# Side-chain changes in a nanobody designed against an HTH OST-type domain

The target is an HTH OST-type domain-containing protein from Mesorhizobium sp.: MGFRSQPLPWRSSLTSPRPLQEAASLLRRAIAHAAIRDGWALIGEVELQLVRIGPDFDPRGYGVDSLLELVRRTRKFDVDLRDDTGPRLRLKRKASKQSGSADN

The starting binder is a 120-residue nanobody: QVQLQESGGGSVQAGGSLRLSCVASGSISSIHAMDWYRQAPGKQRELVAGITISGKTIYGDFVKGRFTISRDNAKNTVYLQMDSLKPEDTAVYYCAALVRYGSLPPRLYWGHGTQVTVSS

Co-folded model of the target and the binder:
């Protein structure tokens, strides 16, 4: 036999990770329904809503191994690491176009 | 550890109404929300409506006010009132319970599904 085995089709390197904008949209919807305390949502509360909104959601489809890393990769969320409760999340505030009078 | 039993599915003409019911039993104290999903042949499963234990609701965009979810806490039952039904609403409807046990990842427990068929 003079030919090599073909790679399995489902392992093709042509399969790119899904776009991070898609993940950001799902995460925004999940945070909108999550319980908020002091302006933050615990990652566990966000995960609860994410399971409902995207029941087939998997961070590996976006090229990462965890929800927290996915959140960081989107660059749309603040993350506050806490030993007592675990990570908590919030949407980043939109950058203001007005910088005030700090042009000095 | 959570069992869900749907009822109320059936056949109806377009414009008609159906009311689905889902009773939860078993380890129900860990339930955070009860939801309805639907799946038509060849389509992905999609969230139709959901309600948390505190009464907060969510609806899929396609619902457009035609469906109403409600909960009877004393009976651990959720209802989906479906009005102004269209042929596009034909699907298997699944009840699901959103559950978290301690520090374990949350998961959905699924009912067996009930068929809804809307004829032209």
């Amino acid at each position: 036999m003079g030919f090599r085995s073909q790679p399995l089709p489902w392992r093709s390197s042509l399969t790119s990770p899904r776009p991070l904008q898609e993940a950001a949209s799902l995460l925004r919807r999940a945070i909108a329904h999550a319980a908020i305390r002091d302006g933050w949502a615990l990652i566990g509360e966000v995960e609860l809503q994410l399971v409902r909104i995207g029941p087939d959601f998997d961070p590996r489809g976006y090229g990462v191994d965890s929800l927290l890393e996915l959140v960081r990769r989107t660059r749309k969320f603040d993350v506050d690491l806490r030993d007592d409760t675990g990570p908590r999340l919030r949407l980043k505030r939109k950058a203001s176009k007005q910088s005030g009078s700090a042009d000095n | 550890q959570v069992q869900l039993q749907e009822s109320g599915g059936g056949s109806v003409q377009a414009g008609g109404s159906l009311r689905l019911s889902c009773v939860a039993s078993g380890s129900i104290s860990s339930i955070h929300a009860m939801d309805w999903y639907r799946q038509a042949p060849g389509k992905q499963r999609e969230l139709v409506a959901g309600i948390t234990i505190s009464g907060k609701t969510i609806y899929g965009d396609f619902v457009k006010g035609r469906f109403t979810i409600s909960r009877d806490n004393a009976k651990n039952t959720v209802y989906l009132q479906m009005d102004s039904l269209k042929p596009e609403d034909t699907a298997v409807y699944y009840c699901a319970a959103l559950v978290r046990y301690g520090s374990l990842p949350p998961r959905l427990y699924w009912g067996h599904g009930t068929q809804v068929t809307v004829s032209s």

Numbering is sequential along each chain and follows no antibody scheme. The site comprises target His33 to Ala35, most of the helical stretch from Gly44 to Ile53, and loop residues Pro55 and Phe57.

Initially, binder Asp35 forms a salt bridge with target Arg52, whose backbone hydrogen-bonds to framework Tyr37. CDR2 reaches target His33 and Ile53, while CDR3 lies along the helix from Gly44 to Arg52.

None of these binders has been made or assayed, so all structures and outcomes are computed. Each variant is built on, and compared with, the best design so far, called the baseline.

## 1. A33S, L98Q and R100H

The variant carrying A33S, L98Q and R100H is expected to show much weaker binding than the baseline. No reliable pose emerges. In the baseline, CDR1 Ala33 grazes target Arg52, CDR3 Leu98 rests on target Leu48, Val51 and Arg52, and binder Arg100 engages target Gly44, Glu45 and Leu48. A polar glutamine and a short, mostly neutral histidine may suit these partners poorly, but the swaps cannot be separated.

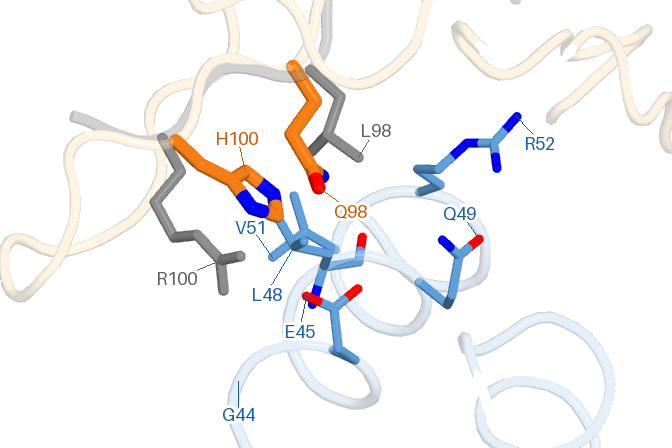
L98Q and R100H are overlaid on the earlier pose near target Glu45, Leu48, Val51 and Arg52, with old side chains gray, new ones orange and target residues blue. Each close-up shows one of several predicted models, with close polar atoms joined by dashes; the text goes by what most predictions agree on, which may be fewer bonds.

## 2. I58M

With I58M, predicted binding comes out stronger than for the baseline. This CDR2 position keeps its packing against target His33 and Ile53 and now also reaches Arg52, plausibly because methionine is longer and more flexible. The swap is carried forward.

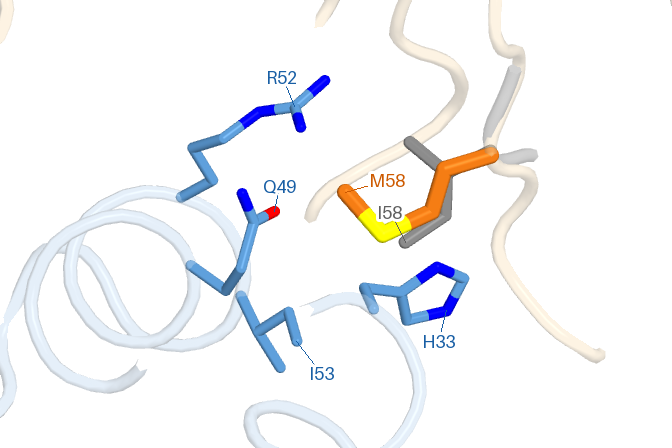
I58M is shown with target His33, Arg52 and Ile53.

## 3. D35G, G50I and T52I

When D35G, G50I and T52I are present, the binder's modelled hold loosens sharply. The complex has no dependable pose. Glycine removes the CDR1 salt bridge to target Arg52, while the isoleucines add nonpolar bulk at CDR2 positions that only skimmed that arginine. Either lost charge pairing or crowding could be responsible.

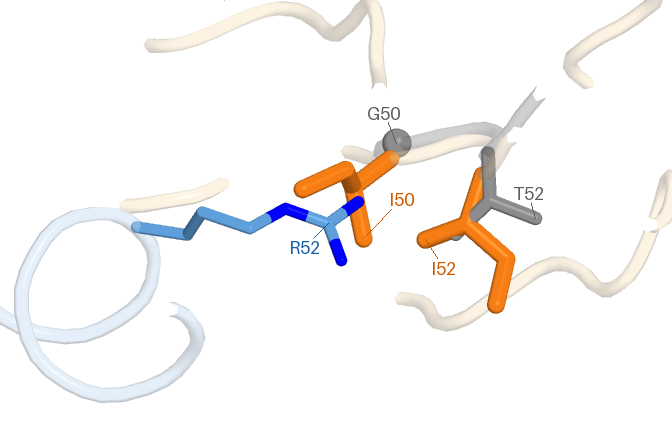
G50I and T52I are overlaid on the earlier pose beside target Arg52.

## 4. M58D

The M58D variant is predicted to bind far less strongly. Binder Met58 lies against target His33, Arg52 and Ile53, whereas the aspartate variant cannot be placed with confidence. A short, charged side chain presumably cannot replace that packing, even with an arginine nearby.

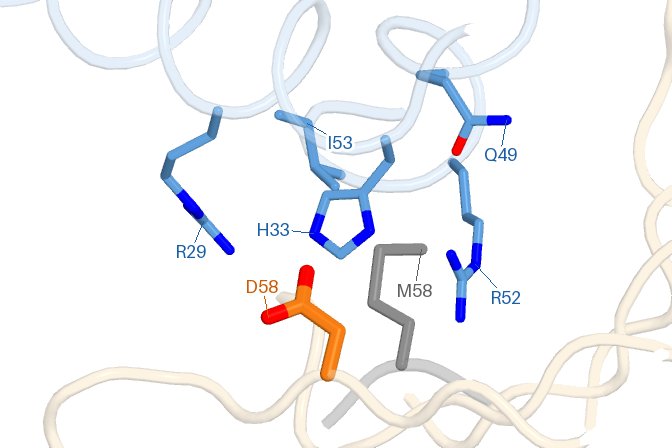
M58D is shown with target His33, Arg52 and Ile53.

## 5. T52E, L98A and P105Y

The computed effect of T52E, L98A and P105Y is to boost binding. In CDR2, Glu52 turns a marginal contact into a salt bridge with target Arg52 and a hydrogen bond to target Gln49. In CDR3, Tyr105 covers target Glu47 and Val51, where proline had no lasting contact. Binder Ala98 keeps target Arg52 but gives up Leu48 and Val51, and binder Arg100 also leaves Leu48. The gains appear to outweigh the losses, and all three swaps enter the baseline.

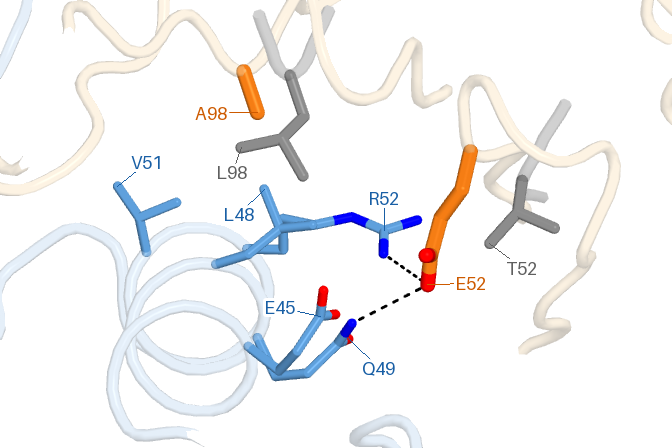
L98A and T52E are shown with target Leu48, Gln49, Val51 and Arg52.

## 6. G50P, M58R and Y105R

Assessed in silico, the combination of G50P, M58R and Y105R looks like a major downgrade. Neither Pro50 nor Arg58 in CDR2 stays in contact, so the methionine's packing is gone. Binder Arg105 keeps target Glu47 but loses Val51 and approaches target Arg60, which may repel it. The pose shifts, breaking the bonds from binder Glu52 to target Gln49 and Arg52, and from binder Lys56 to the target His33 backbone.

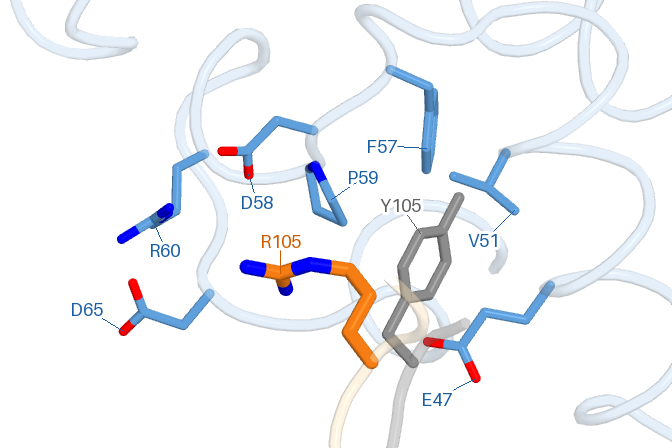
Y105R is shown with target Glu47, Val51 and Arg60.

## 7. R100I, R107K and L108E

The variant with the CDR3 swaps R100I, R107K and L108E is expected to show much weaker binding than the baseline. No credible pose remains. Binder Arg100 hydrogen-bonds to the target Gly44 backbone and by now pairs with target Glu47, and an isoleucine side chain can do neither. L108E puts a charge where leucine covered target Val51, while binder Arg107 had no persistent contact to lose.

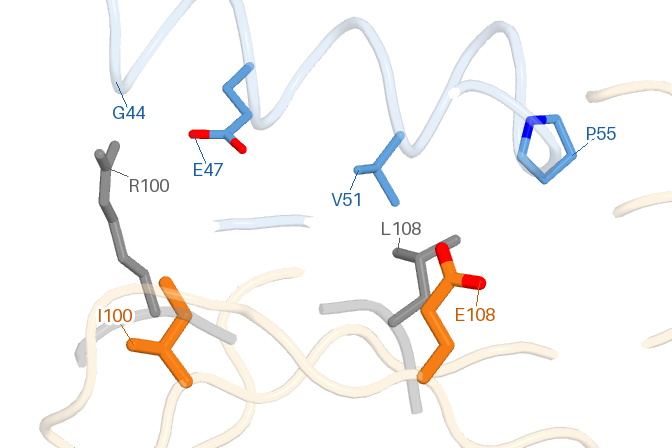
L108E and R100I are shown with target Gly44, Glu47 and Val51.

## 8. E52T, K56S and M58L

With E52T, K56S and M58L, predicted binding comes out weaker than for the baseline. Each swap thins the CDR2 interface. Binder Thr52 only brushes target Gln49 and Arg52, binder Ser56 loses the hydrogen bond to the target His33 backbone, and binder Leu58 keeps His33 but not Arg52. Shorter reach is a plausible common cause.

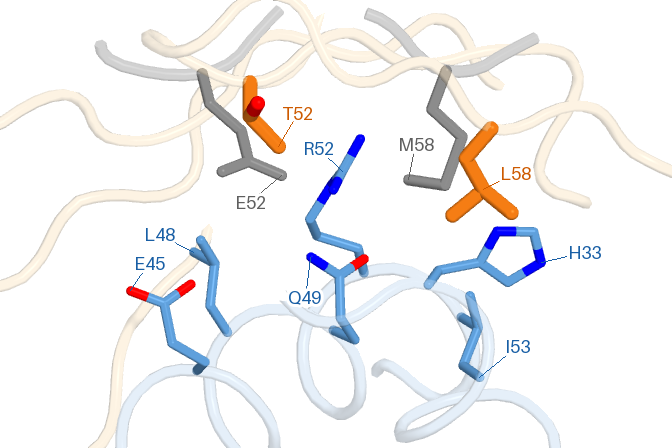
M58L and E52T are shown with target His33, Gln49 and Arg52.

## 9. E52Y

Once E52Y is present, the binder's modelled hold loosens greatly. The glutamate's bonds to target Gln49 and Arg52 give way to a complex with no trustworthy pose. Since threonine here allows a pose without those bonds, the bulk of tyrosine probably adds to the cost of losing the charge.

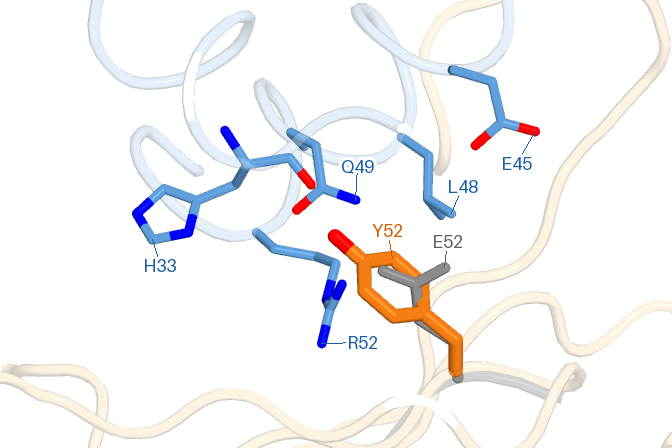
E52Y is overlaid on the earlier pose near target Gln49 and Arg52.

## 10. H32R

The H32R variant is predicted to bind more strongly. Both histidine and arginine at this CDR1 position lie against target Leu48, so the contacts do not explain the gain. The swap joins the baseline.

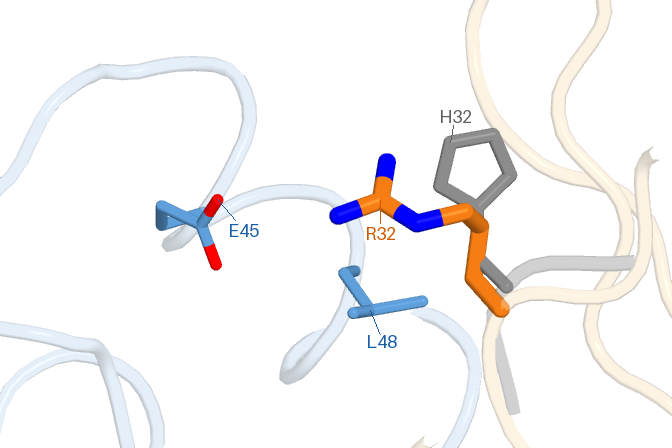
H32R is shown with target Glu45 and Leu48.

## 11. R107K

The computed effect of R107K is to leave binding essentially as it was. Binder Arg107 now grazes target Val51, and lysine keeps the charge without a stable contact. This suggests that the loss in variant 7 came from R100I, L108E or both. The baseline retains arginine.

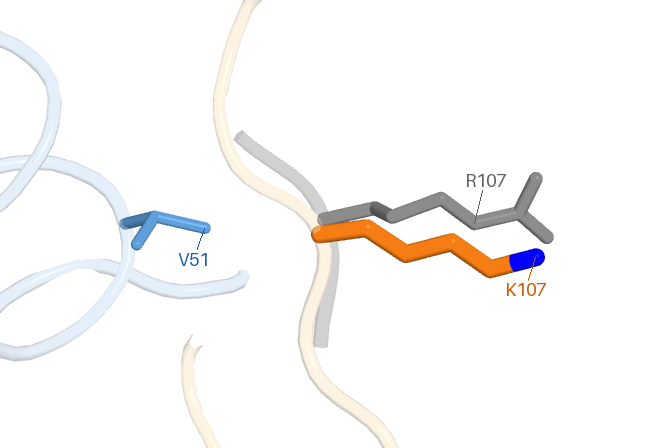
R107K is shown with target Val51.

## 12. K56R

Assessed in silico, K56R looks neutral. Either residue at this CDR2 position hydrogen-bonds to the backbone of target His33, so the two long, basic side chains seem interchangeable. Lysine stays in the baseline.

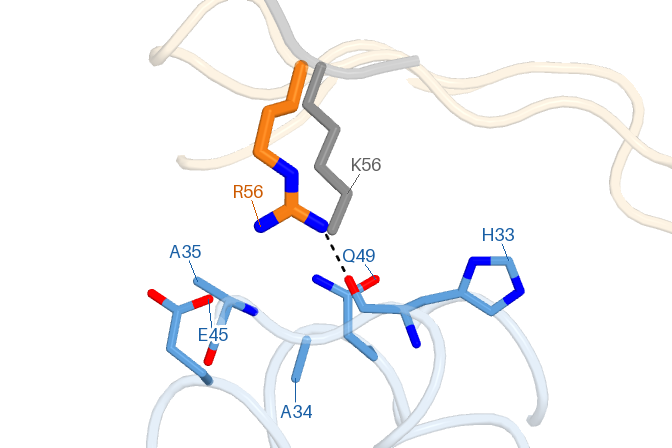
K56R is shown with target His33, Ala34 and Ala35.

## 13. D35Q, I51D and M58A

The variant carrying D35Q, I51D and M58A is expected to show far weaker binding than the baseline. Its pose is unresolved. Binder Gln35 lacks the charge that paired with target Arg52, and binder Ala58 has little with which to cover target His33 and Arg52. Binder Ile51 hardly meets Arg52, but aspartate there might disturb the nanobody's own packing. No single swap can be blamed.

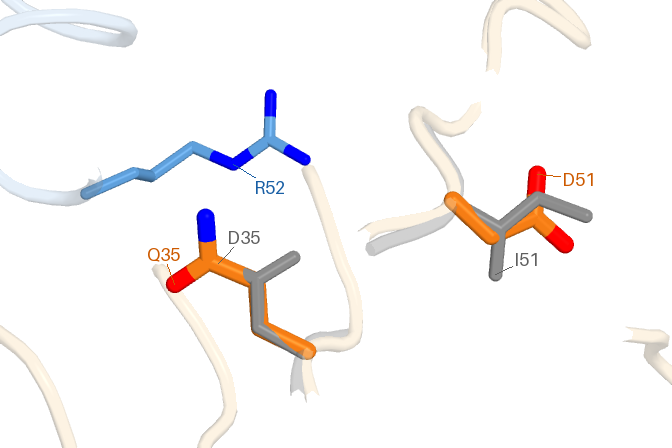
D35Q and I51D are overlaid on the earlier pose beside target Arg52.

## 14. M58T

With M58T, predicted binding comes out much weaker than for the baseline. Threonine makes only glancing contact with target His33 and Arg52, against which methionine packs. Together with M58D, this suggests that the position needs length and nonpolar surface.

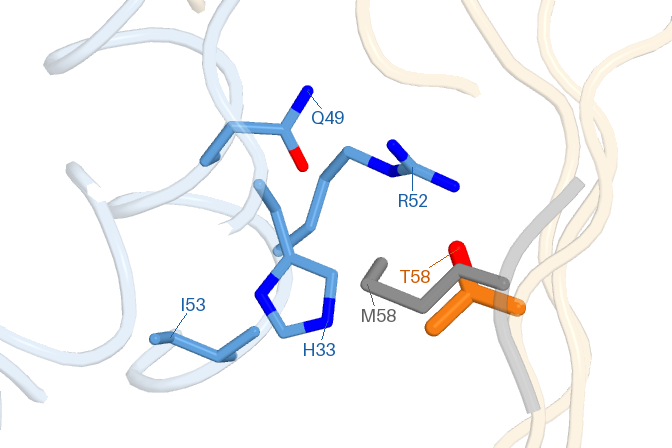
M58T is shown with target His33, Arg52 and Ile53.

## 15. P106A

When P106A is present, the binder's modelled hold loosens. Proline rests on target Glu47 and Val51, whereas alanine meets Leu48, and binder Tyr105 also loses Val51. Binder Tyr37 and Trp110 gain contact with target Pro55, and binder Glu52 moves away from the like-charged target Glu45, evidently without compensating. Proline's rigidity may keep CDR3 seated on the helix.

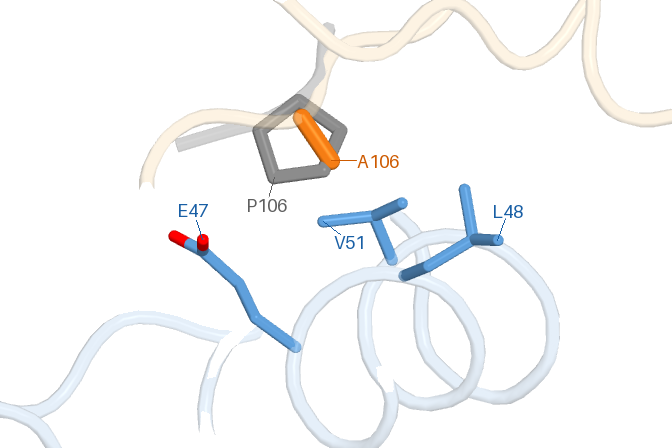
P106A is shown with target Glu47, Leu48 and Val51.

## 16. E52T

The E52T variant is predicted to bind less strongly. Threonine removes the like charge near target Glu45, but it forfeits the Gln49 hydrogen bond and the Arg52 salt bridge. This lone reversal shows that binder Glu52 contributes in its own right, and suggests that its bonds outweigh the repulsion.

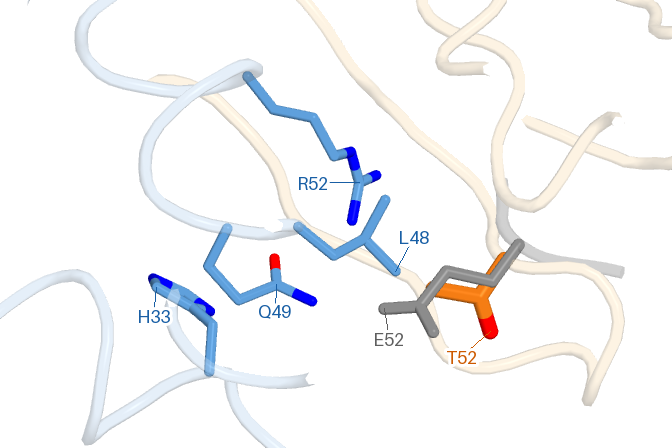
E52T is shown with target Gln49 and Arg52.

## 17. R32M

The computed effect of R32M is to leave binding about where it was. Methionine lies against target Leu48, as arginine does. The advantage over histidine may therefore come from a long, flexible side chain rather than from charge. The baseline keeps arginine.

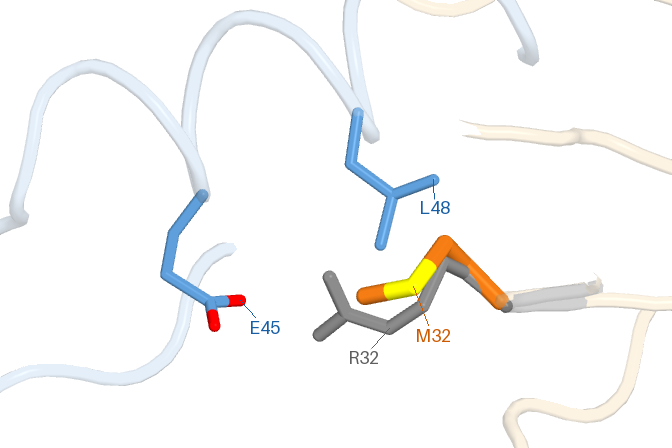
R32M is shown with target Glu45 and Leu48.

The best design overall is variant 10, which carries H32R, T52E, I58M, L98A and P105Y. It is predicted to bind far better than the starting nanobody, although its modelled interface is only moderately certain.

Its sequence is: QVQLQESGGGSVQAGGSLRLSCVASGSISSIRAMDWYRQAPGKQRELVAGIEISGKTMYGDFVKGRFTISRDNAKNTVYLQMDSLKPEDTAVYYCAAAVRYGSLYPRLYWGHGTQVTVSS

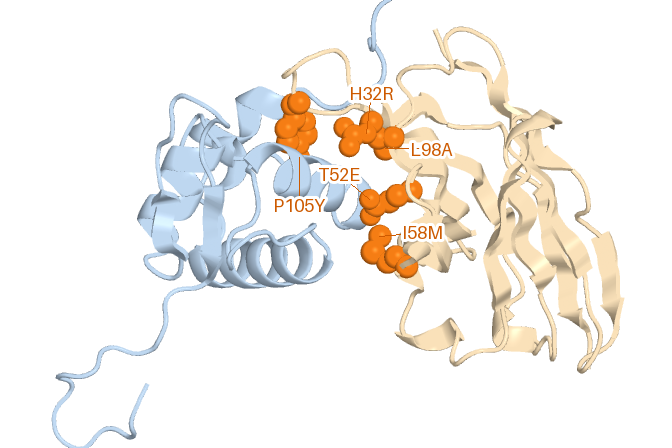
The final complex is shown with the target pale blue, the binder pale orange and the side chains that differ from the start as orange spheres.

## What the target wants from a binder

The predictions favor an interface centered on target Arg52. Binder Asp35 and Glu52 pair with its charge, Tyr37 bonds to its backbone, and Ala33, Met58 and Ala98 pack around it. The clearest preferences are for glutamate at binder position 52, which also reaches target Gln49, and for a long, nonpolar methionine at 58, which also covers target His33. Binder position 56 accepts lysine or arginine, and position 32 accepts arginine or methionine against target Leu48.

Along the helix, the predictions favor binder Pro106 over target Glu47 and Val51. They are also consistent with keeping binder Tyr105 and Leu108 on Val51, and Arg100 against target Gly44 and Glu47. These three residues, like Asp35 and Ala98, change only in combination, so their individual value is less certain.

The swaps to avoid are short polar or acidic residues at binder position 58, tyrosine or threonine at 52, and alanine at 106. On weaker evidence, the predictions also discourage removing the charge at binder positions 35 or 100, and placing charged side chains at 105 or 108, which cover target Val51.